The target is a TIGR02444 family protein from unclassified Gammaproteobacteria.

Target sequence: MGPANSDLWEFSLKLYAEPGVAASCLSLQNRHGFDVNLVLFCIWSGFRHGELTDDLLKTALETSDRWRETVVQPLRSLRTRLKRDLTESAYSSSSEISALRERIETAELDAERIQQQELEKLIVPATGKRTAYILGERSSRRNLDKLAASLGATLNNAVSEHFDSLVKVNRRLVG

Starting minibinder: MRGAVEYVKPFVRKMAASPEAGSQADVDRLRRYVQFFADLEPFPEEAEQFGDEYEEIRREAQAVFERVEAAVNR

Predicted starting complex, target first:
Amino acid sequence: MGPANSDLWEFSLKLYAEPGVAASCLSLQNRHGFDVNLVLFCIWSGFRHGELTDDLLKTALETSDRWRETVVQPLRSLRTRLKRDLTESAYSSSSEISALRERIETAELDAERIQQQELEKLIVPATGKRTAYILGERSSRRNLDKLAASLGATLNNAVSEHFDSLVKVNRRLVG
Amino acid sequence: MRGAVEYVKPFVRKMAASPEAGSQADVDRLRRYVQFFADLEPFPEEAEQFGDEYEEIRREAQAVFERVEAAVNR
Repeated sequence: MGPANSDLWEFSLKLYAEPGVAASCLSLQNRHGFDVNLVLFCIWSGFRHGELTDDLLKTALETSDRWRETVVQPLRSLRTRLKRDLTESAYSSSSEISALRERIETAELDAERIQQQELEKLIVPATGKRTAYILGERSSRRNLDKLAASLGATLNNAVSEHFDSLVKVNRRLVG
Repeated sequence: MRGAVEYVKPFVRKMAASPEAGSQADVDRLRRYVQFFADLEPFPEEAEQFGDEYEEIRREAQAVFERVEAAVNR
């Protein structure tokens, strides 16, 4: 369940594990250049905060791009290289290298969680007013449209269908 | 979202330990997780990002789903 009260990390895990969501997110990432964590942030923010301002979204993008480039991607690259080296038997100490690779996997996950924690800190929760699900859903969709625009991505039918699908899955989790 | 397999794993392991205790809601949840793994099949490089346990948990989810479903439907 990914209700509006979940923190961003818990929300992201619950939503991503639902049928269709991982495939849509990976298609957006691989074919359209989206950062999946920013996609999830946009959806979550719609219910938690409402429509993101351009300045807040710009800050989210800059924070995420820097962290991904300087921490997440280097860890991922190292983990991938060590897997190739183990497959090719490049080193005799394969069990120790495998154990090292496991620690790198944990660090990479921690880095992804930190990215989401920093994004969550940008959001001031809606103050005291009840937000209808339809308003939160519309805000989530508008946030996604803003993300696409800021990336220069074309909001074609495929991207729109993924955005609609993701927002709909989140609504179903409330039931 | 590499944490998703870590999110799914405890539930799969819980059901594996006690398939007879499962409910229809547990069957439905397991079916959704089986579909989550199936949805990743076209993305093998992304599946690799979930770590070394990915294939183990994927196979276990399928097996546990079948066992719990059978127990509920007896």

Every structure here is computed rather than measured, so read each effect on binding as a prediction.

## Y7A, Q49D and Q62K

Problem: What happens when the binder takes Y7A in helix 1, with Q49D and Q62K in helix 3?

Solution: Predicted binding is weaker, so the starting design remains the parent sequence. Binder Y7 lies against target L13, K14 and A17, whereas alanine reaches only L13. Binder M1 also shifts from target W9, S12 and L13 to A22 and L26. Positions 49 and 62 contribute little contact before or after, making the lost ring the likeliest cause.

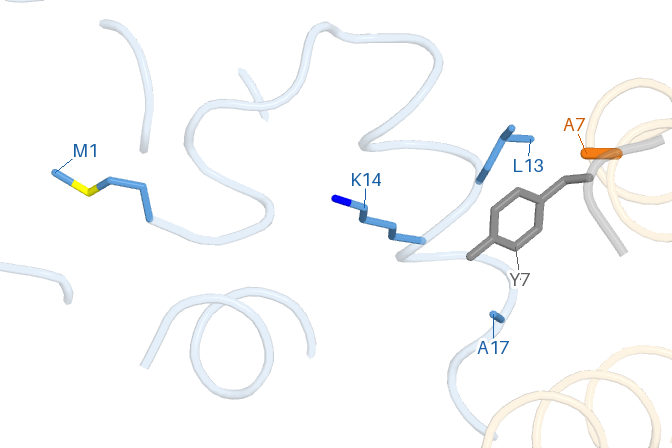
Y7A beside target L13, K14 and A17, with the old side chain gray, the new one orange and target residues blue. These views use one predicted model apiece and draw its polar contacts as dashes; some don't hold up in repeat predictions, and the text doesn't count them.

## R2K, E46S and E48W

Problem: How does R2K in helix 1 fare alongside E46S and E48W in helix 3?

Solution: This mutant is predicted to bind much more weakly and cannot be placed reliably on the target. In the parent sequence, R2 forms a salt bridge with target E108, E48 forms another with target K83, and E46 touches target L26. Tryptophan removes a complementary charge, and lysine lacks arginine's broad hydrogen-bonding group, but any of these mutations could be responsible.

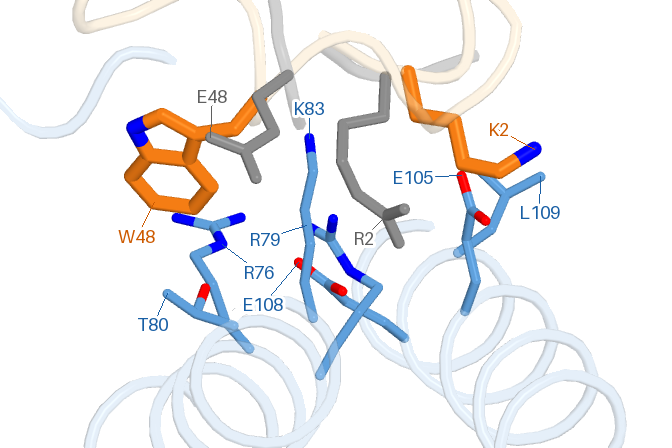
R2K and E48W, with target residues including K83, E105, E108 and L109.

## A4W

Problem: What does enlarging a helix 1 side chain with A4W do?

Solution: It is expected to hurt badly. Binder A4 nestles against target Y16, while tryptophan loses that contact and only grazes target L13. New contacts elsewhere, with target A22 and R79, apparently cannot compensate. The large ring probably fits poorly here.

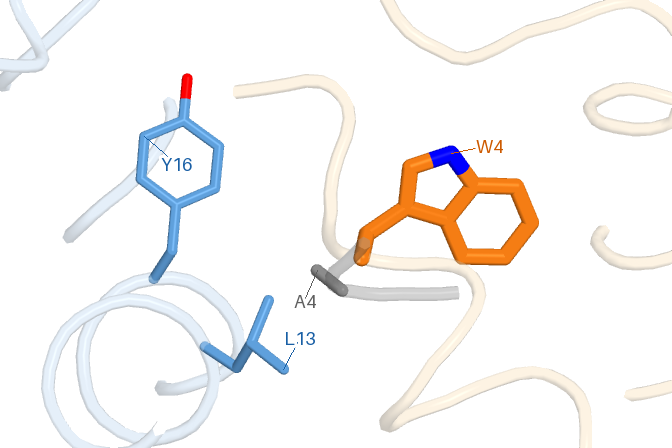
A4W next to target L13 and Y16.

## F50V

Problem: And a smaller side chain in helix 3, F50V?

Solution: Predicted binding is far weaker. Local contacts don't explain it: binder F50 has no consistent target partner, and valine merely brushes target E105. However, binder M1 loses target W9, S12 and L13, so the phenylalanine may support the interface indirectly.

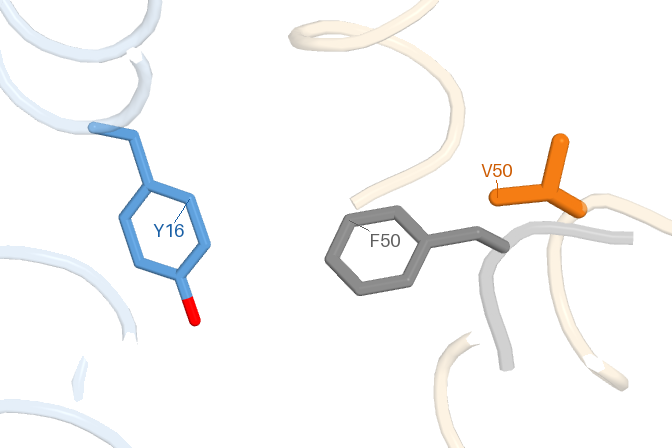
F50V, shown with target Y16.

## F36Y

Problem: Does adding a hydroxyl in helix 2, through F36Y, help or hurt?

Solution: It is expected to hurt greatly, leaving the binding arrangement uncertain. Binder F36 sits against target Y16, A17 and A22. This largely nonpolar patch may offer the hydroxyl neither room nor a hydrogen-bond partner.

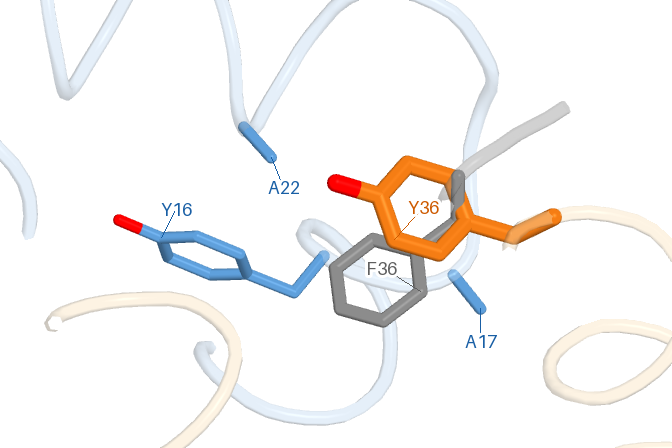
F36Y beside target Y16, A17 and A22.

## A21D, E41L and Q49D

Problem: What comes of combining A21D in a loop, E41L in helix 2 and Q49D in helix 3?

Solution: The mutant is predicted to bind more tightly and becomes the parent sequence. Binder Q49 only skims target R76 and R79, but the negatively charged aspartate forms salt bridges with both. Positions 21 and 41 make no lasting target contact, so charge pairing is the plausible explanation. Still, Q49D formed no such bridges alongside Y7A and Q62K, and its companions may matter.

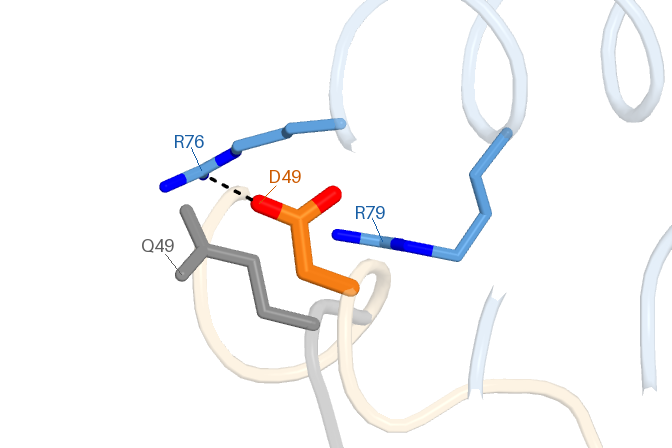
Q49D with target R76 and R79.

## M15A, F43D and E60D

Problem: How does the new parent sequence respond to M15A in helix 1, F43D in the loop after helix 2, and E60D in helix 3?

Solution: Predicted binding becomes much weaker, with no dependable model of the complex. Binder F43 had covered target A23, L26 and S27, while M15 and E60 had no regular target partners. Losing the ring is the visible change, but the other mutations could disturb the binder's own fold.

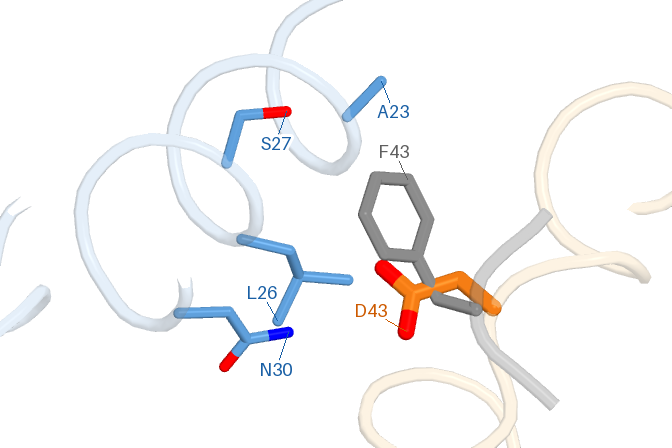
F43D overlaid on the parent sequence's pose, near target A23, L26, S27 and N30.

## Q35L, F36G and E46D

Problem: What about Q35L and F36G in helix 2, plus E46D in helix 3?

Solution: Together they are expected to hurt severely, and the binder's placement is unclear. In the parent sequence, Q35 meets target P19, F36 covers the patch around target Y16, and E46 reaches target L26. Glycine removes the ring and tends to destabilize helices, making F36G a reasonable, though unproven, suspect.

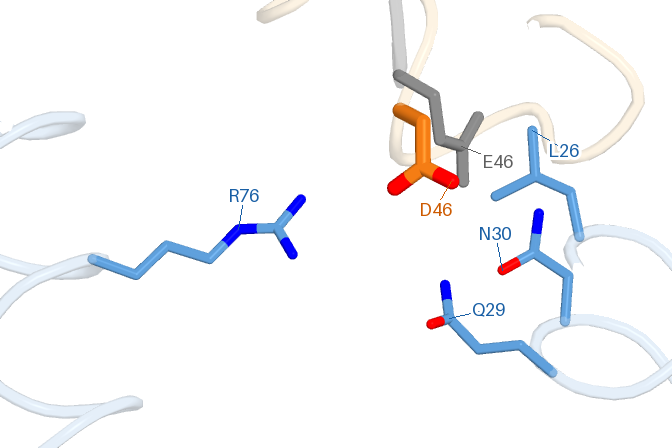
E46D overlaid on the parent sequence's pose, with target L26, Q29, N30 and R76.

## P42A

Problem: What follows from P42A, at the end of helix 2?

Solution: Predicted binding is much stronger, and P42A joins the parent sequence. Neither proline nor alanine keeps contact with the target here. Elsewhere, binder R2 gains a salt bridge with target E105 and no longer sits near the like-charged target R79. Binder D49 gains a salt bridge and a backbone hydrogen bond with target R101. Removing proline's backbone constraint may let these charges line up better.

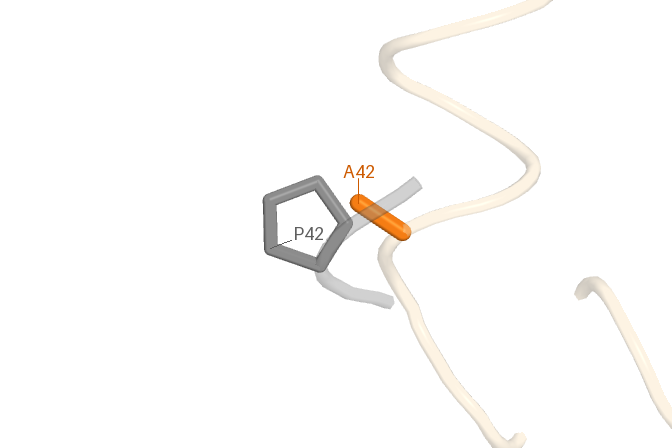
P42A, with no target residue near enough to show.

## A4I, F36L and E46Q

Problem: What does one mutation per helix do, namely A4I, F36L and E46Q?

Solution: This mutant is predicted to bind more weakly. Binder I4 keeps target Y16 and adds A17, and Q46 still meets target L26. Binder L36, however, retains only target A17, giving up Y16 and A22. The salt bridges from binder R2 to target E105 and from binder R32 to target E18 also disappear. Leucine may be too small for this patch, although its effect isn't isolated.

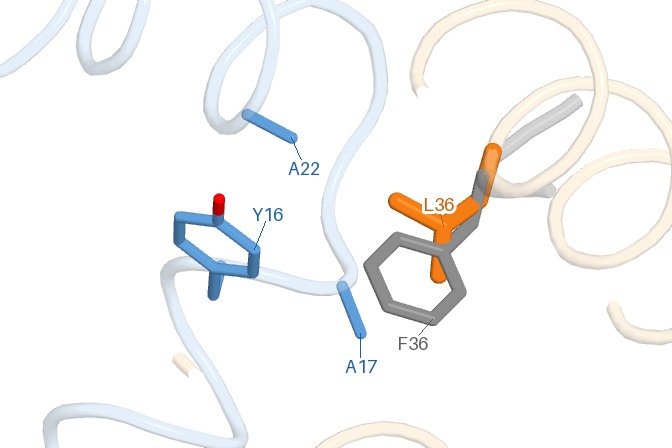
F36L near target Y16, A17 and A22.

## Q35W

Problem: How does Q35W in helix 2 affect binding?

Solution: Much weaker binding is predicted, and no reliable arrangement emerges. Binder Q35 rests on P19 in a target loop. Tryptophan can stack well on proline, but here its bulk may crowd the loop.

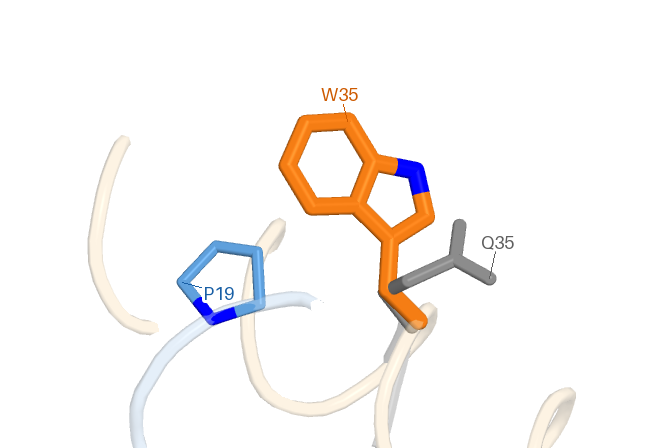
Q35W beside target P19.

## R32F, D39Y and F43L

Problem: What if helix 2 takes R32F and D39Y, and the following loop takes F43L?

Solution: The combination is expected to hurt a great deal. The modeled complex is too uncertain to reveal new contacts, but the old ones offer clues. Binder R32 pairs with target E18, D39 hydrogen-bonds to the backbone of target G20, and F43 lies on the adjoining target helix. The new aromatics probably cannot reproduce those polar links, and F43L may contribute too.

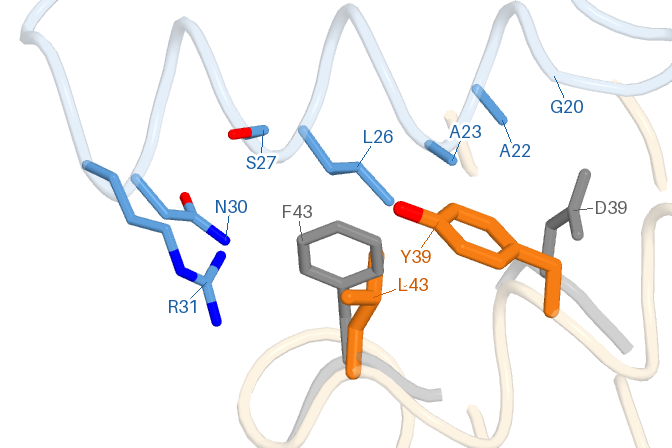
D39Y and F43L overlaid on the parent sequence's pose, with target residues including G20, A23, L26 and S27.

## A4W, R32D and E46W

Problem: Where do A4W, R32D and E46W, spread across the three helices, leave the binder?

Solution: Predicted binding is far weaker, and the binder shifts position. Its W4 touches target Y16, and W46 keeps target L26 while adding a hydrogen bond to N30. But D32 loses the salt bridge to target E18, whose charge it now shares. Binder M1 also loses target W9 and L40, and R2 loses its bridge to target E105. A4W was unfavorable alone, so the charge reversal cannot take all the blame.

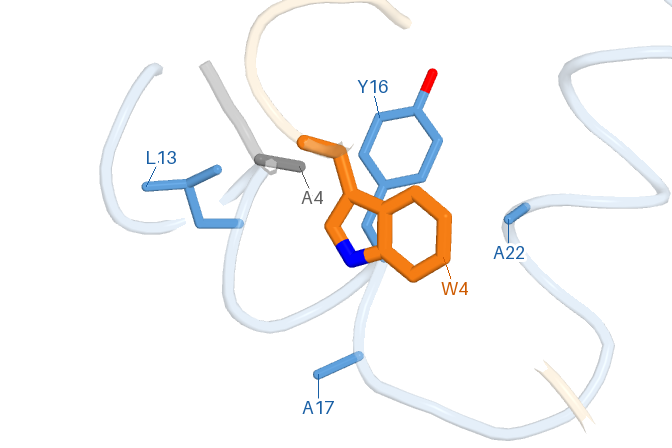
A4W among target L13, Y16, A17 and A22.

## F43D

Problem: What does the loop mutation F43D do by itself?

Solution: Predicted binding is essentially unchanged, and the parent sequence keeps F43. Aspartate still touches target L26 but loses A23 and S27, suggesting that those contacts are dispensable. The earlier setback with F43D therefore probably involved M15A, E60D or the combination, although that mutant also lacked P42A.

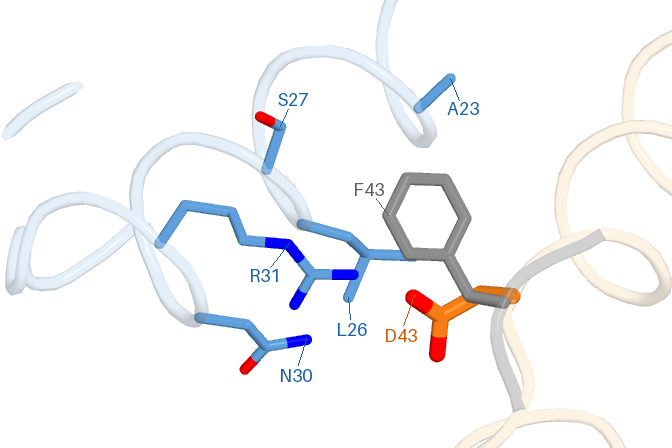
F43D with target A23, L26, S27, N30 and R31.

## D49L

Problem: What is the effect of trading charge for a nonpolar side chain with D49L in helix 3?

Solution: The mutant is predicted to bind more weakly, so D49 stays. Aspartate forms salt bridges with target R79 and R101, whereas leucine makes only a backbone hydrogen bond to target K83. Binder F50 also loses contact with target E105. This lone mutation supports the idea that the target's arginines favor an acidic partner.

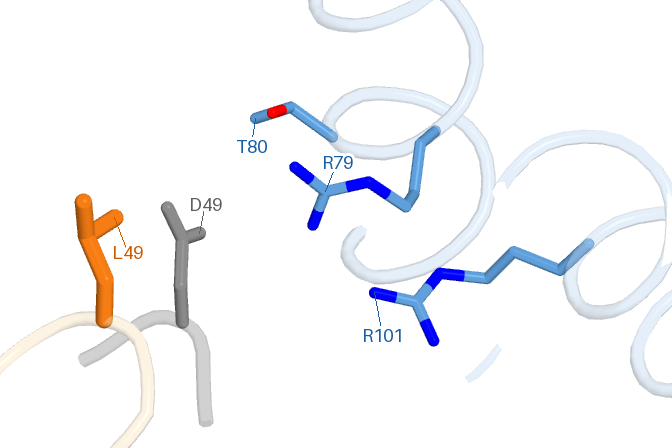
D49L near target R79, T80 and R101.

## What this target wants

The best design carries A21D, E41L, P42A and Q49D, and is predicted to bind much more tightly than the starting minibinder.

Final sequence: MRGAVEYVKPFVRKMAASPEDGSQADVDRLRRYVQFFADLLAFPEEAEDFGDEYEEIRREAQAVFERVEAAVNR

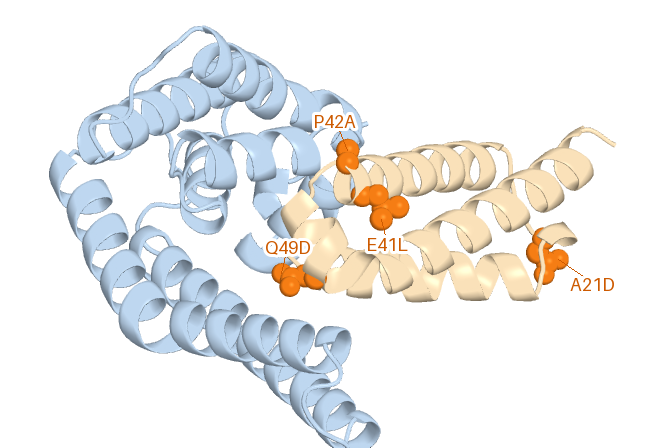
The final complex, with the target pale blue, the binder pale orange and side chains that differ from the start as orange spheres.

The predictions favor a close, mostly nonpolar fit around target L13, Y16, A17 and A22. On the binder, that means a small residue at position 4, phenylalanine at 36 and probably an aromatic at 7, with M1 reaching target W9 and L40. Along the target's E18 to G20 loop, they favor keeping binder Q35 and, on less direct evidence, the polar links from R32 and D39.

The charged region appears to want opposite charges: an acid at binder position 49 for target R79 and R101, and arginine at position 2 for target E105. Alanine is favored over proline at binder position 42, and phenylalanine over valine at 50, possibly because both help position the interface. Position 43 is more forgiving and accepts aspartate.

The models argue against tryptophan at binder positions 4 or 35, tyrosine or probably a smaller residue at 36, and replacing salt bridges with nonpolar bulk.